Side-chain changes in a minibinder against ISChy3

The target was ISChy3, a bacterial protein of the Orf3 family.

Target sequence: MYEEFYQLTQTPFPRNIATDKLYITPALQEVLDRMTYAASHRMFAVLTGDCGTGKSTILRKLSDTLDLRRHRMLYVSESKLKPRNFYRILLEQIGVQARWNVSDAKRQLHEKLSVMRAMDGIRTVCVVDESHLLSFEMLEEIRFLLNMHFDAESPIGLILAGQPELRAKLGLQKCTAIRQRVNIQSILNHYDLSETTAYISHQMTVAGARSEIFTKEAIRKIFEYSAGIPRLINNHARAF

The site combined the target's helical residues Phe136, Pro164, Glu165, Arg167, Ala168, Lys169 and Gly171 with its loop residues Asp50, Gln163, Leu172 and Lys174. The starting design, a 71-residue minibinder, met this surface with two helices.

Starting sequence: MDKAREYADFLYDLQYALERMARYGGDPDDVEELKEDYRMQYREFREYVRRYGRREFLPDLRELRRFEREL

Modelled complex:
Amino acid sequence: MYEEFYQLTQTPFPRNIATDKLYITPALQEVLDRMTYAASHRMFAVLTGDCGTGKSTILRKLSDTLDLRRHRMLYVSESKLKPRNFYRILLEQIGVQARWNVSDAKRQLHEKLSVMRAMDGIRTVCVVDESHLLSFEMLEEIRFLLNMHFDAESPIGLILAGQPELRAKLGLQKCTAIRQRVNIQSILNHYDLSETTAYISHQMTVAGARSEIFTKEAIRKIFEYSAGIPRLINNHARAF
Amino acid sequence: MDKAREYADFLYDLQYALERMARYGGDPDDVEELKEDYRMQYREFREYVRRYGRREFLPDLRELRRFEREL
């Protein structure tokens, strides 16, 4: 197969790579550091980028690197998310059966988060993936979640992750209130040619390559066809 | 931060979002909200450029106008 032909120890361009072997550019590392900081300090962060630019990679790496003795990560990814389902999904992940009334479920969440923090020393972060699909109603509900206390700090960290439409929606005048609560915003961009070259070289090295297999012309073609999107780089590199 | 650059950057973000929603589908109410904001922000940017003599942004205004006319 591919591995045997090029004397490799594993597939160089798989769909899934173990987190400890993920290619992390300096730009991607900075995003990961900012998201880790936000999660650790119960801050509100927004992460945007096109499909295939590494949003899922960041979220997986964040999940893997958070100290589980002091942190809990809750994950939500739903199209057409409504407040009742939002609270139910969060409560289920912390072992609480949600009351069907939204106000009661919100109170349950607040109480459980307070206990986790006070008794267990656990700080919680909620990641809402596909956040570009959130309605304005749901964005307003998320803003109310951040205001559950009169305390100086939010009871829960929040990361909204989504496609570029999320950033545009948050920029609207009607979203001023929630936008002003954002502490950290990061954007994942496509790789340029230099970064594409480095990505291909890294993936070959992880697979055990001892020498340069792709010519500069091949790398340029891969870049042109992929537009620097890592998933597309993998697809086109496999075809060579 | 340079307010003229902020206007231009946000308008390009809106344009990119609207183009994505046209290509991949988007909630019609979201699309209309983004279109209305684009028109408003474009008018504000044009007035800002004129008022403060920011002629270096005239190429941006022309490009953004082309998209605005398609809304």

All structures and binding effects described here were computed, and none was measured. Each variant was made from, and compared with, the best binder so far, called the parent.

1. With tryptophan in place of Ala17 and glutamine in place of Leu34, the variant ranked far lower than the starting design. Ala17, on the first helix, had rested against target Glu165, and Leu34, on the second, against target Ala168 and Leu172. No reliable complex was predicted. Crowding at position 17 or polarity at position 34 could have been responsible.

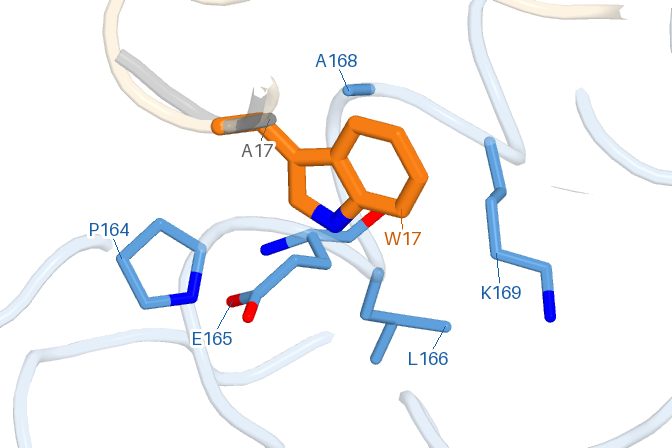
Tryptophan in place of Ala17, overlaid on the parent's pose near target Glu165 and Ala168, with the old side chain gray, the new one orange and target residues blue. Each close-up shows one of several predicted models, with close polar atoms joined by dashes; the description keeps to bonds found in a majority of the models.

2. Lysine in place of Ala17 sent computed binding sharply down. Although lysine might have paired with the neighbouring target Glu165, the binder could not be placed with confidence. A long side chain probably lacked room there, whatever its charge.

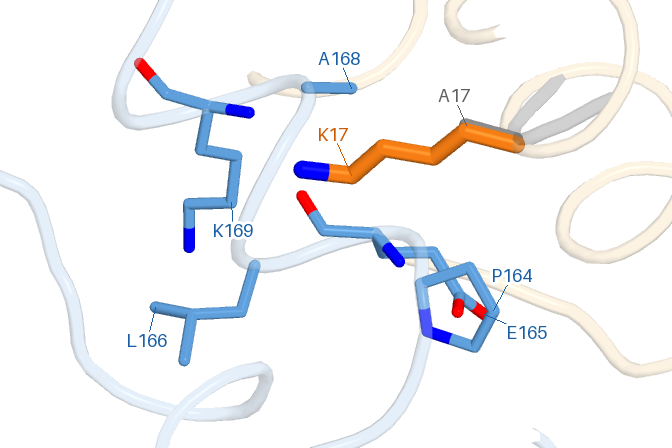
Lysine in place of Ala17, overlaid on the parent's pose near target Glu165 and Lys169.

3. Tyrosine in place of Arg20, with tryptophan in place of Glu33, came out far behind in the prediction. Arg20 had formed salt bridges with target Asp50 and Glu165 and a hydrogen bond to Gln163, while Glu33 had paired with target Lys174 and touched Phe136. Neutral aromatic rings cannot reproduce those charge pairs, but the variant's position was uncertain and the two effects could not be separated.

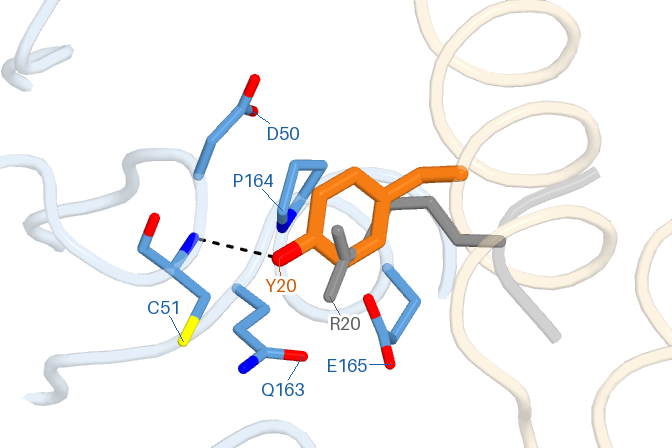
Tyrosine in place of Arg20, beside target Asp50, Gln163 and Glu165.

4. A variant with valine in place of Tyr16 and arginine in place of Ala17 ranked far lower. Tyr16 had lain against target Asp50 and Pro164, hydrogen-bonding to the former. Valine has neither the reach nor the hydroxyl for this, and arginine added bulk at position 17. Either change might explain why no dependable binding arrangement emerged.

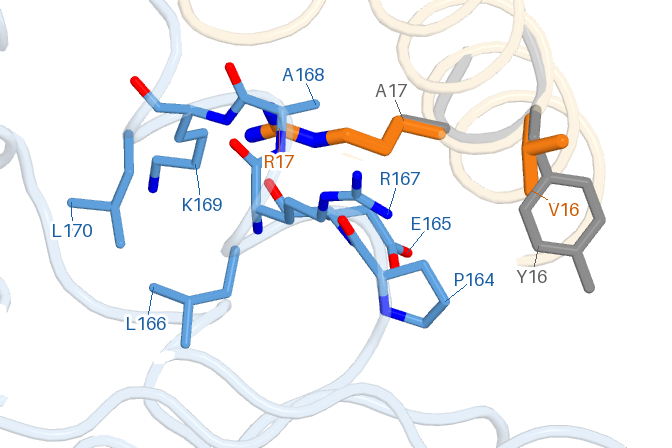
Valine in place of Tyr16 and arginine in place of Ala17, overlaid on the parent's pose near target Pro164 and Glu165.

5. With tryptophan in place of Phe10 and glutamate in place of Asp29, computed binding went up. Trp10 kept the contact with target Gly171 and added Ala168, small residues that can let a broad ring approach closely. Glu29 reached target Phe136, whereas the shorter aspartate had no steady partner. Either gain may have outweighed the loss of Arg20's packing against target Glu165, and both changes were carried forward.

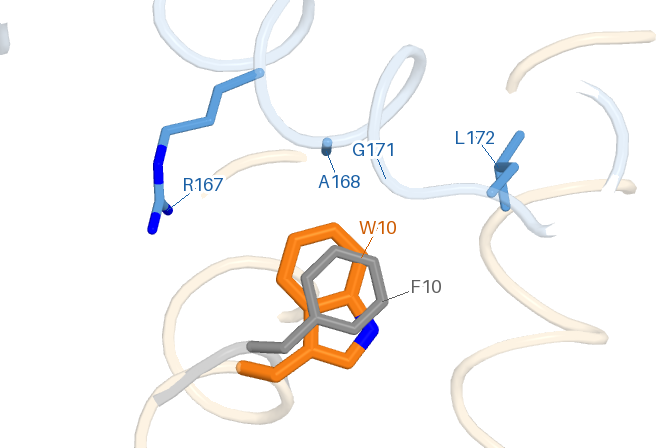
Tryptophan in place of Phe10, beside target Ala168 and Gly171.

6. Leucine in place of both Trp10 and Glu29 left the variant far behind the new parent in the prediction. It gave up the ring that had covered target Ala168 and Gly171 and the acidic side chain beside target Phe136, and no trustworthy complex resulted. Hydrophobic character alone appeared insufficient at one or both positions.

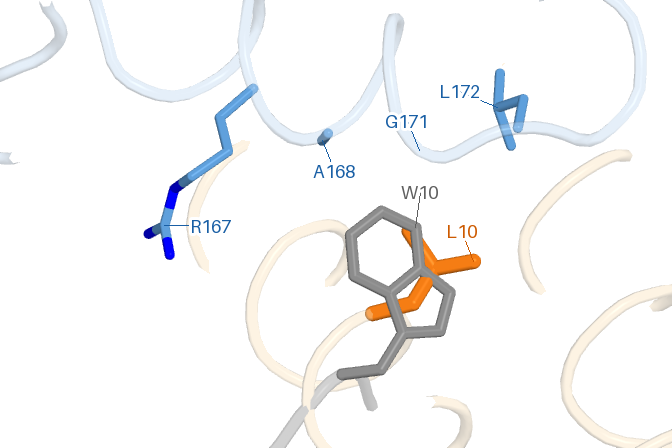
Leucine in place of Trp10, beside target Ala168 and Gly171.

7. Phenylalanine in place of Trp10, together with glutamine in place of Tyr16, ranked far lower. The binder's placement was unresolved. Because the starting design had accommodated Phe10, suspicion fell on the loss of tyrosine's fit against target Asp50 and Pro164, although that change was never tested alone.

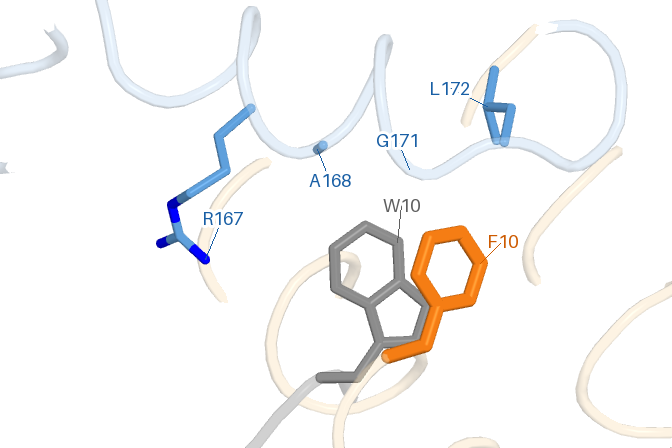
Phenylalanine in place of Trp10, beside target Ala168 and Gly171.

8. Arginine in place of Leu34 brought computed binding steeply down. Leucine had occupied the nonpolar patch formed by target Ala168 and Leu172, and the variant had no convincing bound position. Burying a long, charged side chain there, close to target Lys169, was probably costly.

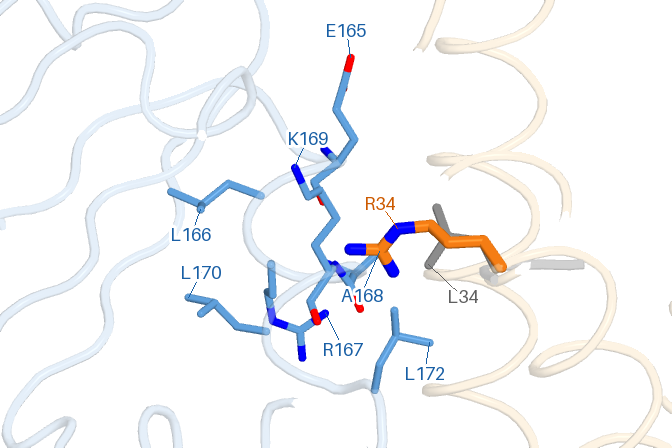
Arginine in place of Leu34, overlaid on the parent's pose near target Ala168, Lys169 and Leu172.

9. Glutamate in place of Asp37 ranked higher, and this variant became the parent. The second-helix residue touched target Leu172 both before and after, so the contacts did not explain the gain. The extra methylene group may have allowed a closer fit while preserving the charge.

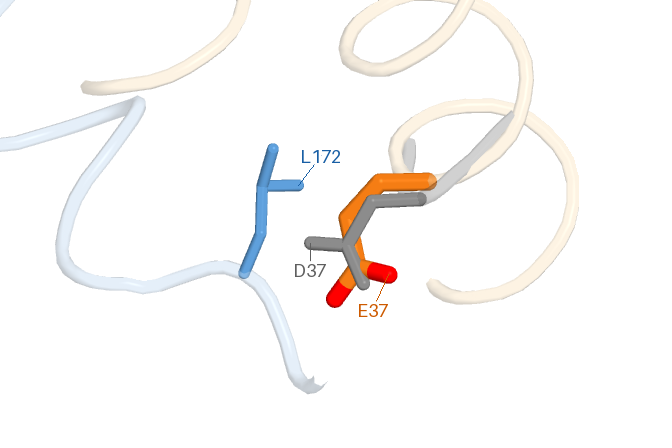
Glutamate in place of Asp37, beside target Leu172.

10. The pairing of valine in place of Glu29 and tyrosine in place of Asp30 came out far behind in the prediction. In this parent Glu29 only grazed target Phe136 and Lys174, whereas Asp30 held a salt bridge with target Lys169. Losing that bridge was a plausible cause, but the changes came together and yielded no reliable structure of the complex.

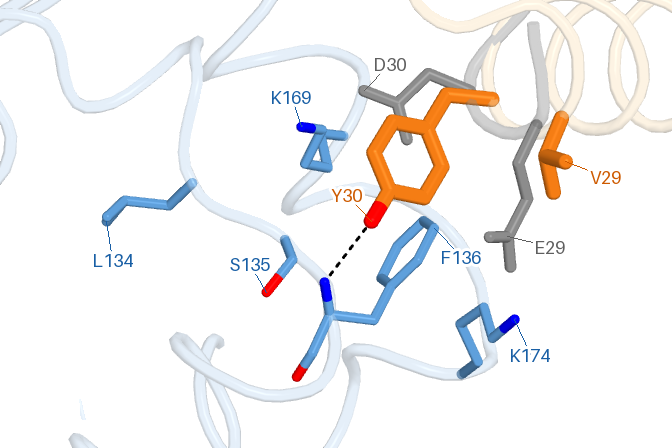
Valine in place of Glu29 and tyrosine in place of Asp30, near target Phe136, Lys169 and Lys174.

11. With glycine in place of Ala17, computed binding went far down. The methyl group that had met target Glu165 was gone, and the binder's position became uncertain. Crowding could not account for this result, which suggested that alanine also contributed packing, helix stability or both.

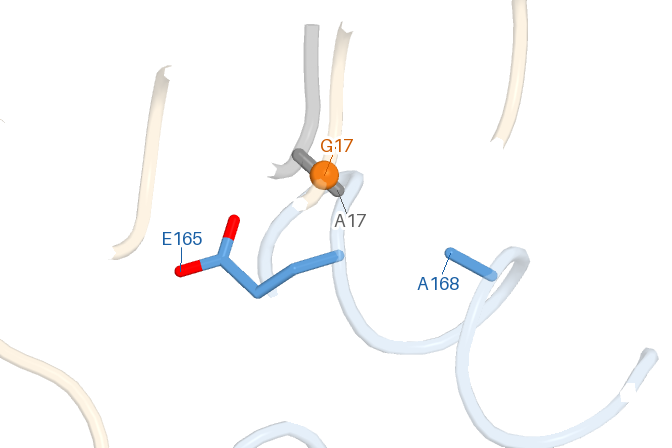
Glycine in place of Ala17, beside target Glu165 and Ala168.

12. Histidine in place of Ala17 ranked far lower. Again the complex could not be modelled confidently. Taken with the lysine and glycine variants, this implied a snug space against target Glu165 that suited a methyl group but not a ring or a long chain.

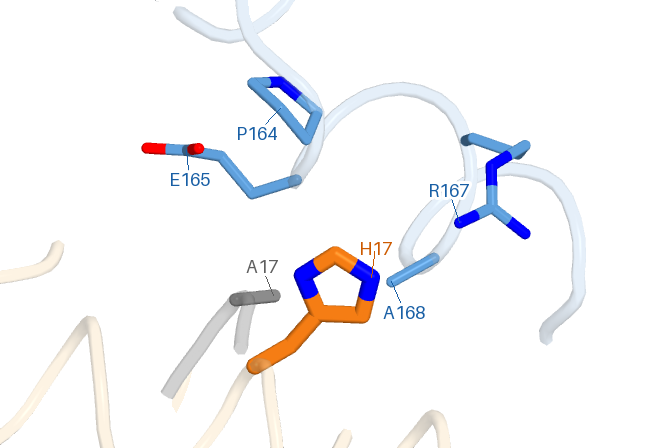
Histidine in place of Ala17, beside target Pro164, Glu165 and Ala168.

13. Tyrosine in place of Glu33 came out behind in the prediction. The ring lay against target Phe136 and Lys174, but a hydrogen bond replaced the salt bridge to the lysine. The exchanged interaction, the added bulk or both may have made it less suitable.

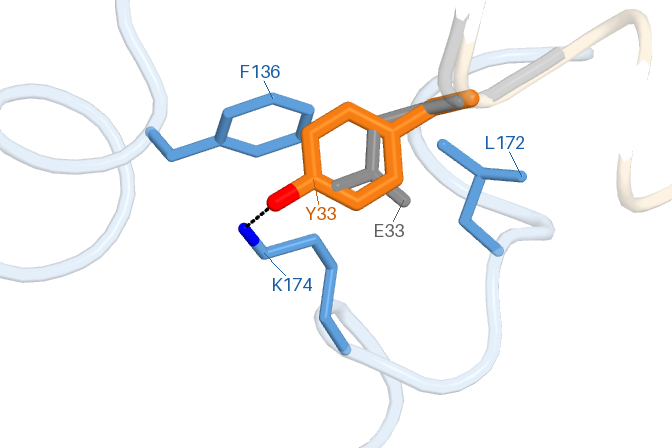
Tyrosine in place of Glu33, beside target Phe136 and Lys174.

14. With leucine in place of Asp13 and alanine in place of Glu33, the variant came out ahead in the prediction and became the parent. Position 13, on the first helix, traded a salt bridge with target Arg167 for packing against Arg167 and Ala168. Ala33 still touched target Phe136 but gave up the bridge to Lys174, and Arg20 lost contact with target Pro164. Leucine plausibly suited the nonpolar stem of Arg167 and the adjacent methyl group, although neither change could be credited alone.

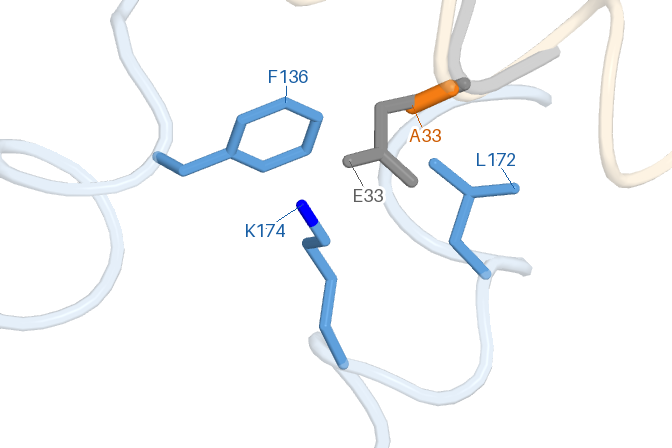
Alanine in place of Glu33, beside target Phe136 and Lys174.

15. Phenylalanine in place of Leu13 and leucine in place of Glu37 drove computed binding far down. Phe13 added target Pro164 to its partners, and Leu37 still met target Leu172. Binder Leu14 gained target Ala168, and Arg20 regained Pro164. However, Trp10 exchanged target Ala168 for Arg167, while Glu29 and Ala33 both lost target Phe136. The binder may have shifted at the second helix's expense, through either change.

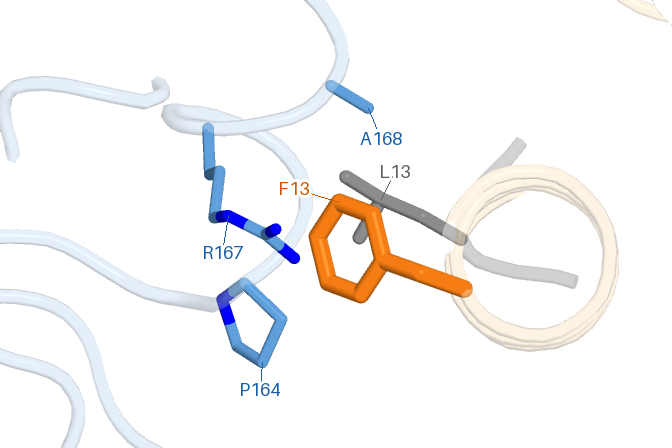
Phenylalanine in place of Leu13, beside target Pro164, Arg167 and Ala168.

Variant 14 was the best overall, ranking far higher than the start with a confidently predicted interface. It differed from the start by carrying Trp10, Leu13, Glu29, Ala33 and Glu37.

Final sequence: MDKAREYADWLYLLQYALERMARYGGDPEDVEALKEEYRMQYREFREYVRRYGRREFLPDLRELRRFEREL

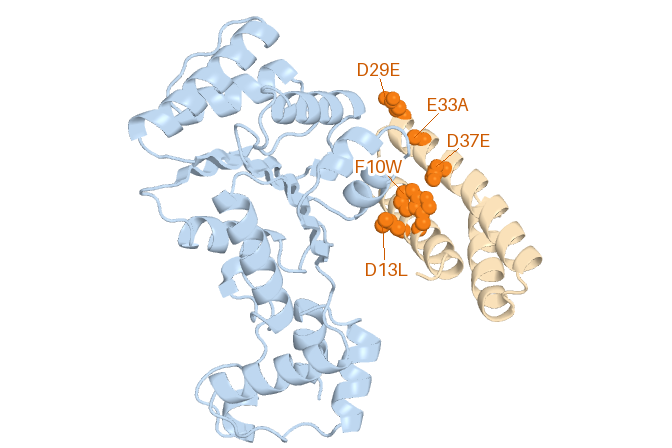
The final complex, with the target pale blue, the binder pale orange and side chains that differ from the start as orange spheres.

On the binder's first helix, the predictions favored a broad aromatic ring at position 10 over target Ala168 and Gly171, leucine at 13 against Arg167, and alanine at 17 beside Glu165. Tyr16 and Arg20 supplied polar contacts to target Asp50, Gln163 and Glu165. On the second helix, they favored glutamate at 29 and alanine at 33 beside target Phe136, aspartate at 30 opposite Lys169, and leucine at 34 and glutamate at 37 against Leu172. Single changes supported the choices at 17, 34 and 37, while the rest depended on paired changes. The predictions argued against glycine or bulky residues at 17, arginine at 34 and tyrosine at 33 and, less certainly, against replacing Tyr16, Arg20 or Asp30, or combining Phe13 with Leu37.